Q: The target is a bacterial DUF4926 domain-containing protein.

Target sequence: METAQIDTLISVIGRYCLLKRPVRDRDGVNHFNEKPKVLREVINLDRRMFLVEFSDGSTTFLFPDEVSIE

Starting minibinder: SRALRREVADRLRREVERLAAAGSFSPSALKSAFERAEEAILRAAGEESGGEPSPEEREFVRSFIYDVFRILAGLPVVTPALVLRLIRRVARRQ

The predicted pose of the binder on its target:
Amino acid sequence: METAQIDTLISVIGRYCLLKRPVRDRDGVNHFNEKPKVLREVINLDRRMFLVEFSDGSTTFLFPDEVSIE
Amino acid sequence: SRALRREVADRLRREVERLAAAGSFSPSALKSAFERAEEAILRAAGEESGGEPSPEEREFVRSFIYDVFRILAGLPVVTPALVLRLIRRVARRQ
């Protein structure tokens, strides 16, 4: 169980992801047609999320079902 | 829709208020309450649509809840008042 979680973490850090749909960042700005970079995985509020960075330098948290990891 | 947005905001707000009043407010309790609310909202929407909610309705409800949690995940402290403010903010973005 933990092995699959750890394996996923190692495989995604530093990779880029594809947004499955437009995502609004924490400031309300919409992002679409972007490939943000996964900086790390976090567990917060008892939920697994990815901290990602967009090309403009802004960051946000994305949920696994919002993205496809390349 | 405007009606679904209001229903989501109202149900989430009621869950936060219930947890706070009961002294049960915690990240785990909030997650569980929002999951139950999502299920209830989608079930009601499906009944209005002849059995199943549409893909657009499912995406809207999930995105609303994700927007709230996305903001909370970046904050060091989570309080009932903060969550209530964020629910209102997310509801108004539409």
């Amino acid at each position: 169980m933990e092995t699959a979680q750890i394996d996923t973490l190692i495989s995604v850090i530093g990779r880029y992801c594809l947004l499955k749909r437009p995502v609004r960042d924490r400031d309300g700005v919409n992002h679409f047609n972007e490939k943000p970079k996964v900086l790390r995985e976090v567990i917060n509020l008892d939920r697994r999320m990815f901290l990602v960075e967009f090309s403009d330098g802004s960051t946000t948290f994305l949920f696994p079902d919002e993205v496809s990891i390349e | 829709s405007r009606a679904l947005r209001r229903e989501v905001a109202d149900r989430l707000r009621r869950e936060v208020e219930r947890l706070a009043a009961a002294g049960s407010f915690s990240p785990s309790a909030l997650k569980s309450a929002f999951e139950r609310a999502e299920e209830a909202i989608l079930r009601a929407a499906g009944e209005e649509s002849g059995g199943e909610p549409s893909p657009e309705e499912r995406e809207f409800v999930r995105s609303f809840i994700y927007d709230v949690f996305r903001i909370l995940a970046g904050l060091p402290v989570v309080t009932p008042a903060l969550v209530l403010r964020l629910i209102r903010r997310v509801a108004r973005r539409q």

A: All structures and effects here come from computer predictions, and none has been confirmed by experiment.

Q: The first round changes the binder's F to Y at position 69, in helix 3, and L to H at position 75, in a loop. What did the old residues touch?

A: That is unknown, since the starting design cannot be placed reliably on the target. The pair brings a predicted gain and becomes the current lead. Y69 lies against the target's L45, R47 and F63 and forms a backbone hydrogen bond with N44, while H75 makes no lasting contact. That points to the tyrosine, though neither mutation is tested alone.

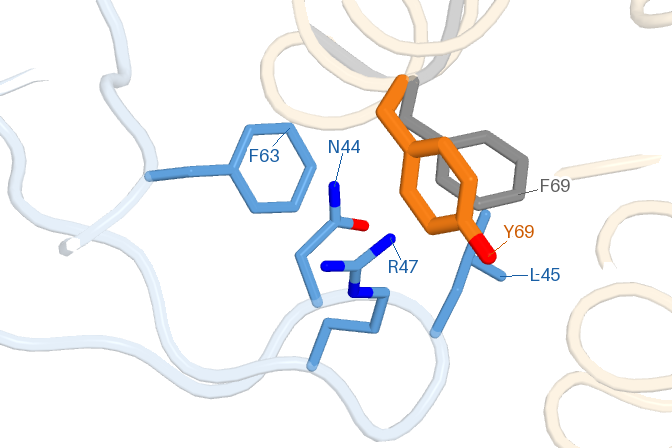
F to Y at position 69 beside target N44, L45, R47 and F63, with the old side chain gray, the new one orange and target residues blue. Here and below, any dashes link polar atoms that lie close in one sampled model; the text counts only contacts that most of the models share.

Q: Next come E to D at position 59 and Y to R at position 66, both in helix 3. E59 forms a salt bridge with target R21, and Y66 rests on target F63, D65 and E66, hydrogen bonding to D65.

A: The result is a predicted loss. The shorter D59 no longer holds R21. R66 gains salt bridges with target D65 and E66, but brings its positive charge close to target R47. Either the lost reach or the repulsion could be responsible.

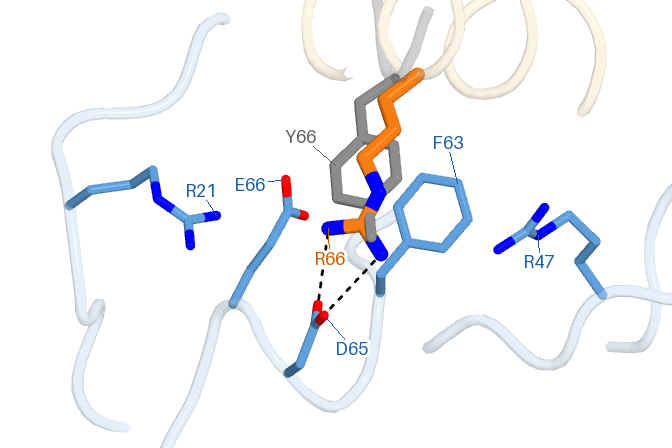
Y to R at position 66, with target R47, F63, D65 and E66.

Q: What about R to Q at position 62 with Y to M at position 66? Binder R62 sits against the like-charged target R21, and Y66 covers the F63 patch.

A: Another predicted loss, with no dependable placement of the binder. Methionine lacks tyrosine's ring and hydroxyl, which may matter, but the glutamine could also contribute.

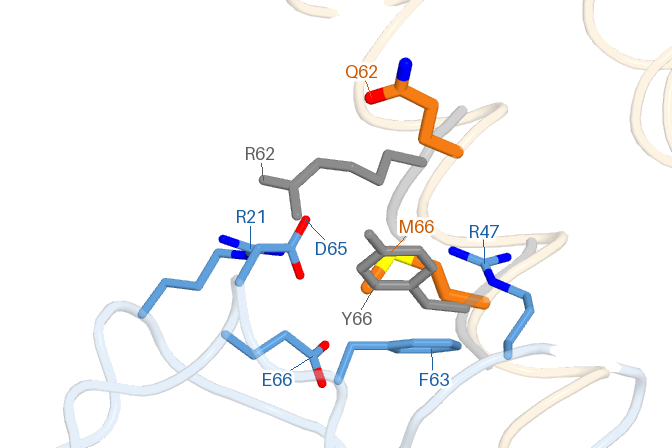
R to Q at position 62 and Y to M at position 66, near target R21, F63, D65 and E66.

Q: And A to V at position 73, where helix 3 meets target N44 and F61?

A: This gives a large predicted gain and is carried forward. V73 keeps both neighbors and adds target M49, so its extra methyl groups probably fill a hydrophobic hollow. Binder K31 also gains a hydrogen bond to the target's D46 backbone, although Y69 loses its bond to N44.

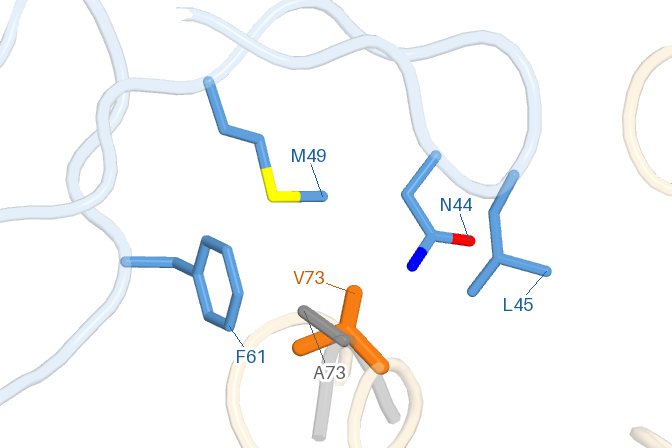
A to V at position 73, among target N44, L45, M49 and F61.

Q: Now take V to I at position 8, in helix 1 away from the interface, with V to A at position 73, which touches target N44, M49 and F61.

A: Together they bring a predicted loss. I8 stays clear of the target, while A73 gives up M49 and the bond from binder K31 disappears. The smaller side chain at 73 is the likelier cause.

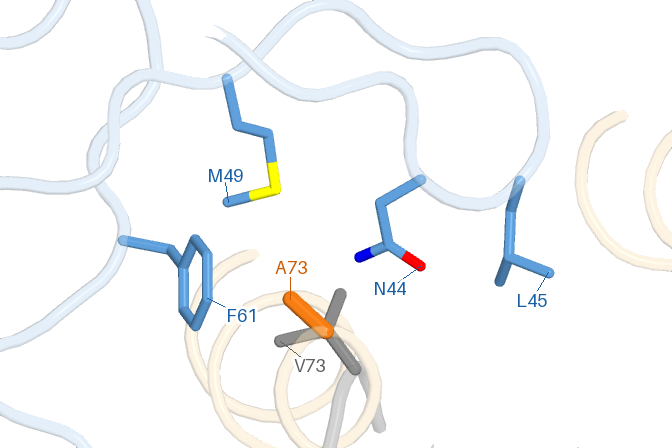
V to A at position 73, with target N44, L45, M49 and F61.

Q: How do R to K at position 70 and R to L at position 93 fare? R70, in helix 3, touches target V23 and F61, hydrogen bonds to the R24 and F61 backbones, and pairs with E66. R93, in the tail, leans on target R24.

A: The predicted loss is large, and the binding arrangement becomes uncertain. Lysine keeps the charge but probably cannot reproduce arginine's spread of hydrogen bonds. The leucine's share is unresolved.

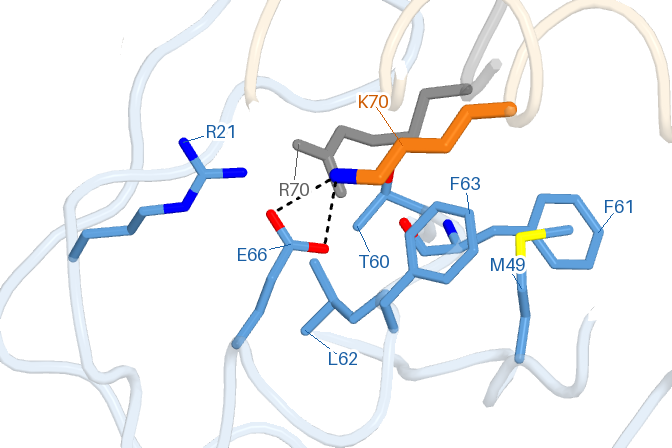
R to K at position 70, near target F61, F63 and E66.

Q: Suppose V to A at position 73 comes with G to S at position 74. V73 contacts target N44, M49 and F61, and G74 only grazes R26.

A: A large predicted loss follows. A73 still reaches M49 and F61, and S74 presses on R26, but binder R70 loses target V23 and its bond to the R24 backbone. Added bulk at 74 may displace the helix, compounding the smaller residue at 73.

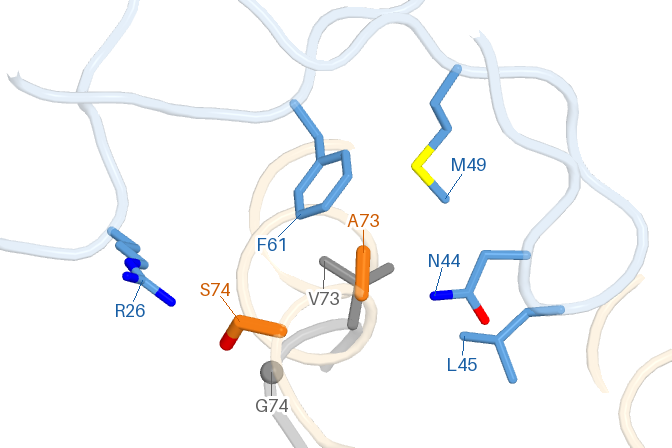
V to A at position 73 and G to S at position 74, with target R26, N44, M49 and F61.

Q: What happens with Y to I at position 69 and R to Y at position 93? Y69 lies on target L45, R47 and F63, hydrogen bonding to R47, and R93 touches target R24.

A: They yield a predicted gain, and both join the current lead. I69 keeps R47 and F63 without the hydrogen bond, and binder V73 now reaches L45. Y93 stays on R24. A compact residue at 69 may seat the helix better, or removing a positive charge beside R24 may help.

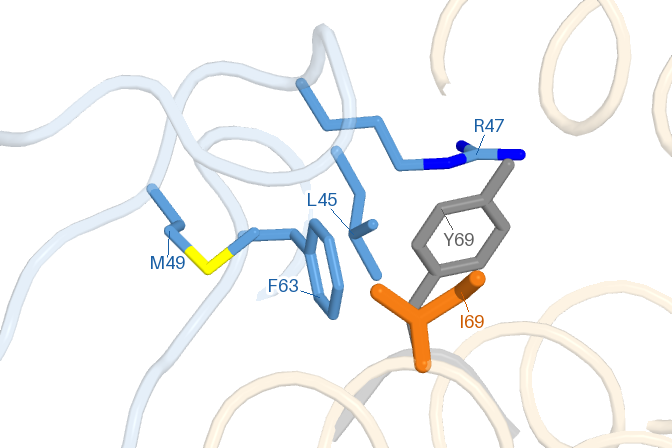
Y to I at position 69, among target L45, R47, M49 and F63.

Q: Then there is V to A at position 73 alone, where valine now touches target N44, L45, M49 and F61.

A: On its own, it is a predicted loss. A73 no longer reaches L45, and a new contact between binder I69 and target M49 does not make up the difference. This isolates valine's advantage, probably fuller hydrophobic packing.

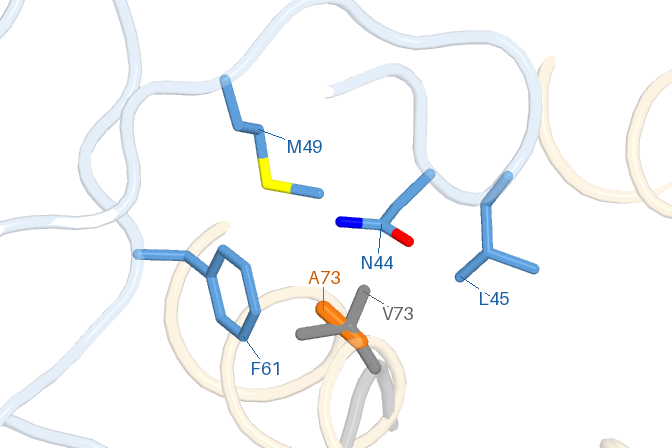
V to A at position 73, beside target N44, L45, M49 and F61.

Q: What of A to S at position 21, a helix 1 site with no regular target contact?

A: The prediction is essentially unchanged, so the current lead stays. Serine is likewise off the interface.

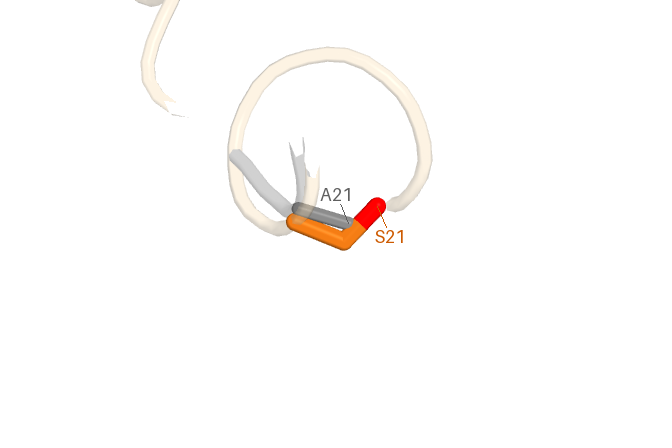
A to S at position 21, with no target residue near enough to draw.

Q: Consider P to M at position 27 with E to D at position 59. P27, in helix 2, rests on target L45, and E59 pairs with target R21.

A: That produces a large predicted loss. M27 still meets L45, but D59 only brushes R21. Binder K31 loses its hydrogen bond, and V73 loses target L45 and M49. The longer methionine may push this edge apart, while aspartate again looks too short.

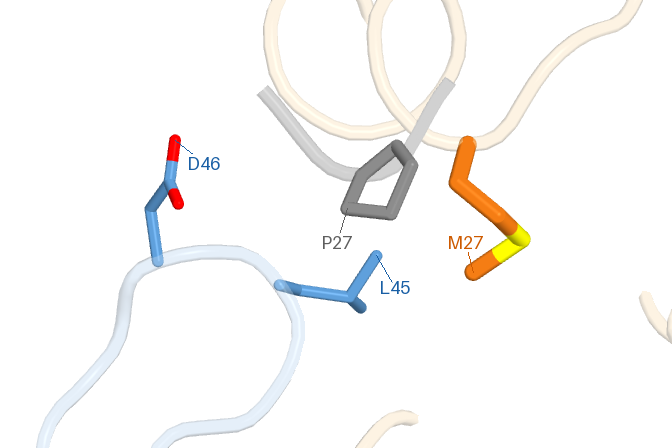
P to M at position 27, next to target L45 and D46.

Q: How about R to E at position 70? The arginine bonds to the target's R24 and F61 backbones, pairs with E66, and lies along D25, R26, F61 and F63.

A: This single mutation causes a large predicted loss, leaving no trustworthy model of the complex. Glutamate cannot donate hydrogen bonds to backbone carbonyls and would face the acidic D25 and E66, so R70 appears to be an anchor.

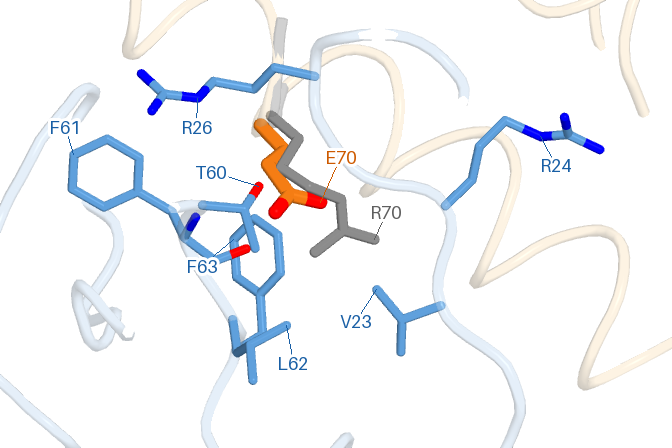
R to E at position 70, overlaid on the earlier design's pose, near target R24, R26, F61 and F63.

Q: And S to R at position 24, in a loop, with A to L at position 45, in helix 2? Neither site holds on to the target.

A: There is no real predicted change, and neither is kept. Both new side chains remain off the interface, and an added contact between binder Y93 and target G28 brings no evident benefit.

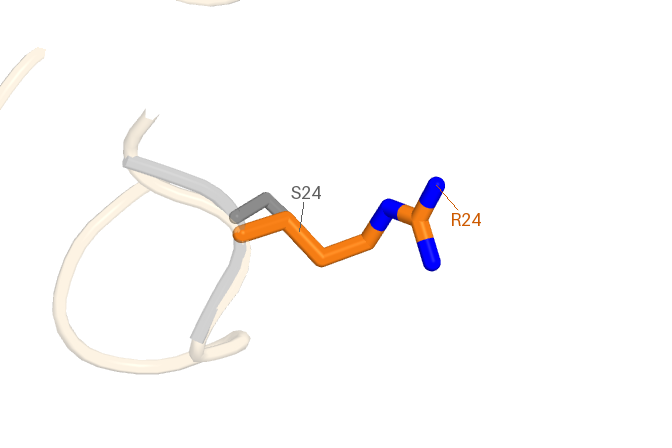
S to R at position 24, with no target residue close enough to show.

Q: Next are I to D at position 69 and G to D at position 74. I69 sits on target R47 and F63, and G74 skims R26.

A: The pair suffers a large predicted loss, and the binder's position becomes unclear. Nearby target arginines might seem to invite acids, but burying charge beside F63 or crowding position 74 probably costs more.

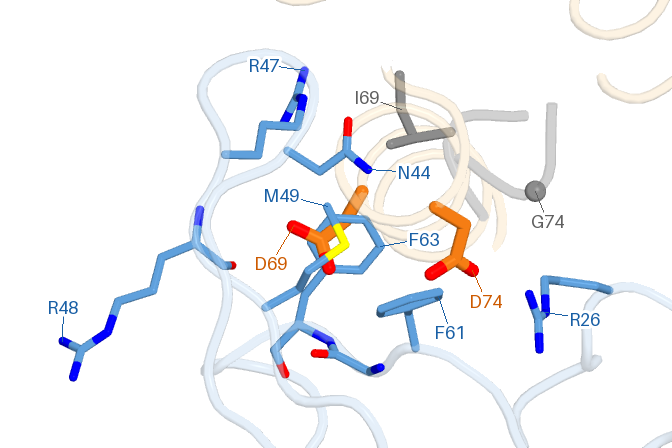
I to D at position 69 and G to D at position 74, overlaid on the earlier pose, with target R26, R47, F61 and F63.

Q: What does I to V at position 71 do, in helix 3 at the fringe of target R26?

A: It leaves the prediction about level, and the current lead stands. V71 touches R26 just as lightly, so the missing methyl group seems unimportant.

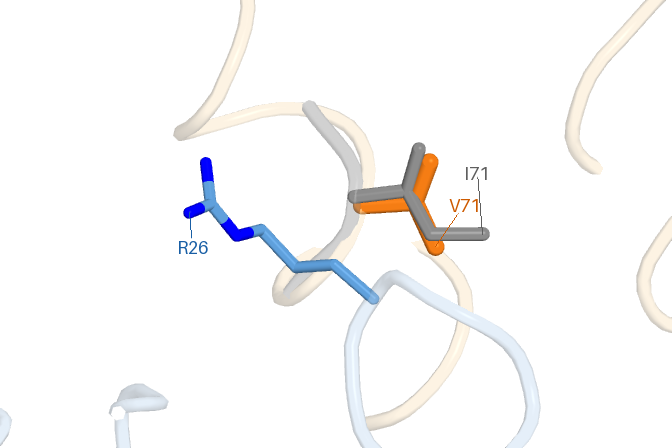
I to V at position 71, beside target R26.

Q: Take R to F at position 62 with I to S at position 69. R62 now forms a salt bridge with target D65, and I69 contacts R47 and F63.

A: Here the predicted loss is large, and no convincing complex emerges. Phenylalanine cannot pair with D65, and serine offers F63 little hydrophobic surface. Either could explain it.

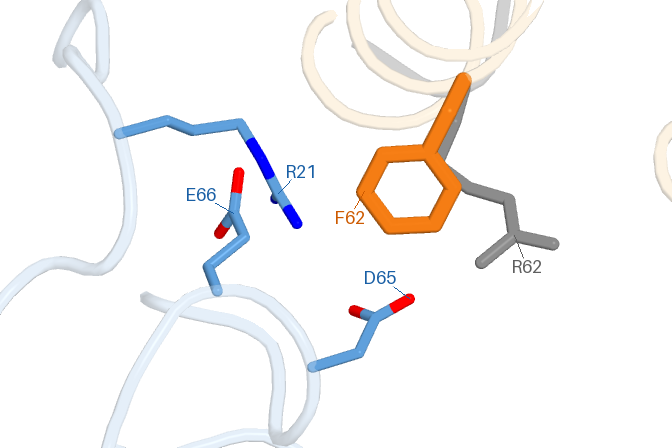
R to F at position 62, overlaid on the earlier pose, near target R21, D65 and E66.

Q: What about E to V at position 59 with V to L at position 73? E59 pairs with target R21, and V73 nestles among N44, L45, M49 and F61.

A: It comes out as a large predicted loss. V59 touches R21 without a salt bridge. L73 loses L45, and binder P27 and K31 come away from the target's L45 to R47 loop. Leucine may be too bulky, though the lost charge pair could matter too.

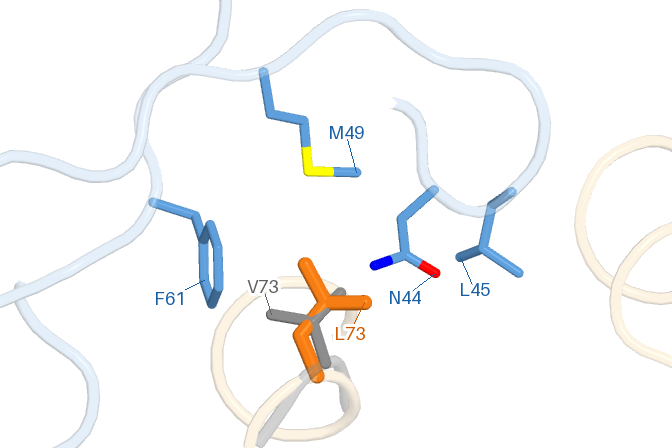
V to L at position 73, among target N44, L45, M49 and F61.

Q: Which design is best overall?

A: The current lead from round 8, a large predicted gain over the start, with a confidently modelled interface. It carries F to I at position 69, A to V at position 73, L to H at position 75 and R to Y at position 93.

Its sequence: SRALRREVADRLRREVERLAAAGSFSPSALKSAFERAEEAILRAAGEESGGEPSPEEREFVRSFIYDVIRILVGHPVVTPALVLRLIRRVARYQ

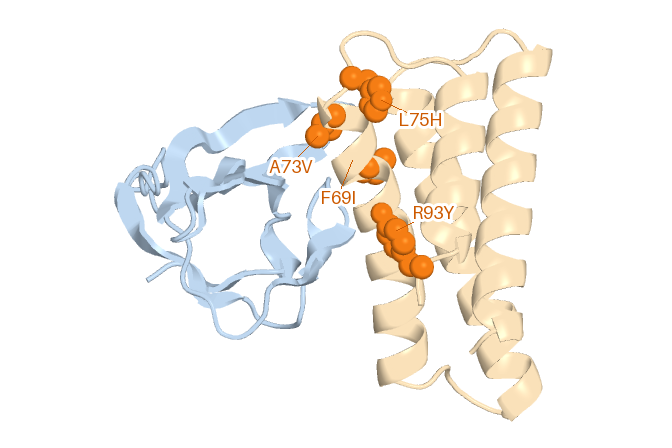
The whole final complex, with the target pale blue, the binder pale orange and side chains that differ from the start as orange spheres.

Q: So what does this target want from a binder?

A: The predictions favor an interface carried by helix 3. The firmest evidence supports arginine at 70, bonding to the target's backbone and E66, and valine at 73, against target L45, M49 and F61. Paired mutations suggest a hydrophobic residue at 69 and tyrosine at 66 over target F63, glycine at 74, glutamate at 59 for target R21, and arginine at 62 for target D65.

Around this core, binder P27, K31 and L72 hold the target's L45 to R47 loop, while binder R89 and Y93 meet target R26 and R24. The predictions disfavor reversing the charge at 70 or shrinking 73 and, less certainly, enlarging 73 or 74, shortening 59, or putting a small polar or acidic residue at 69.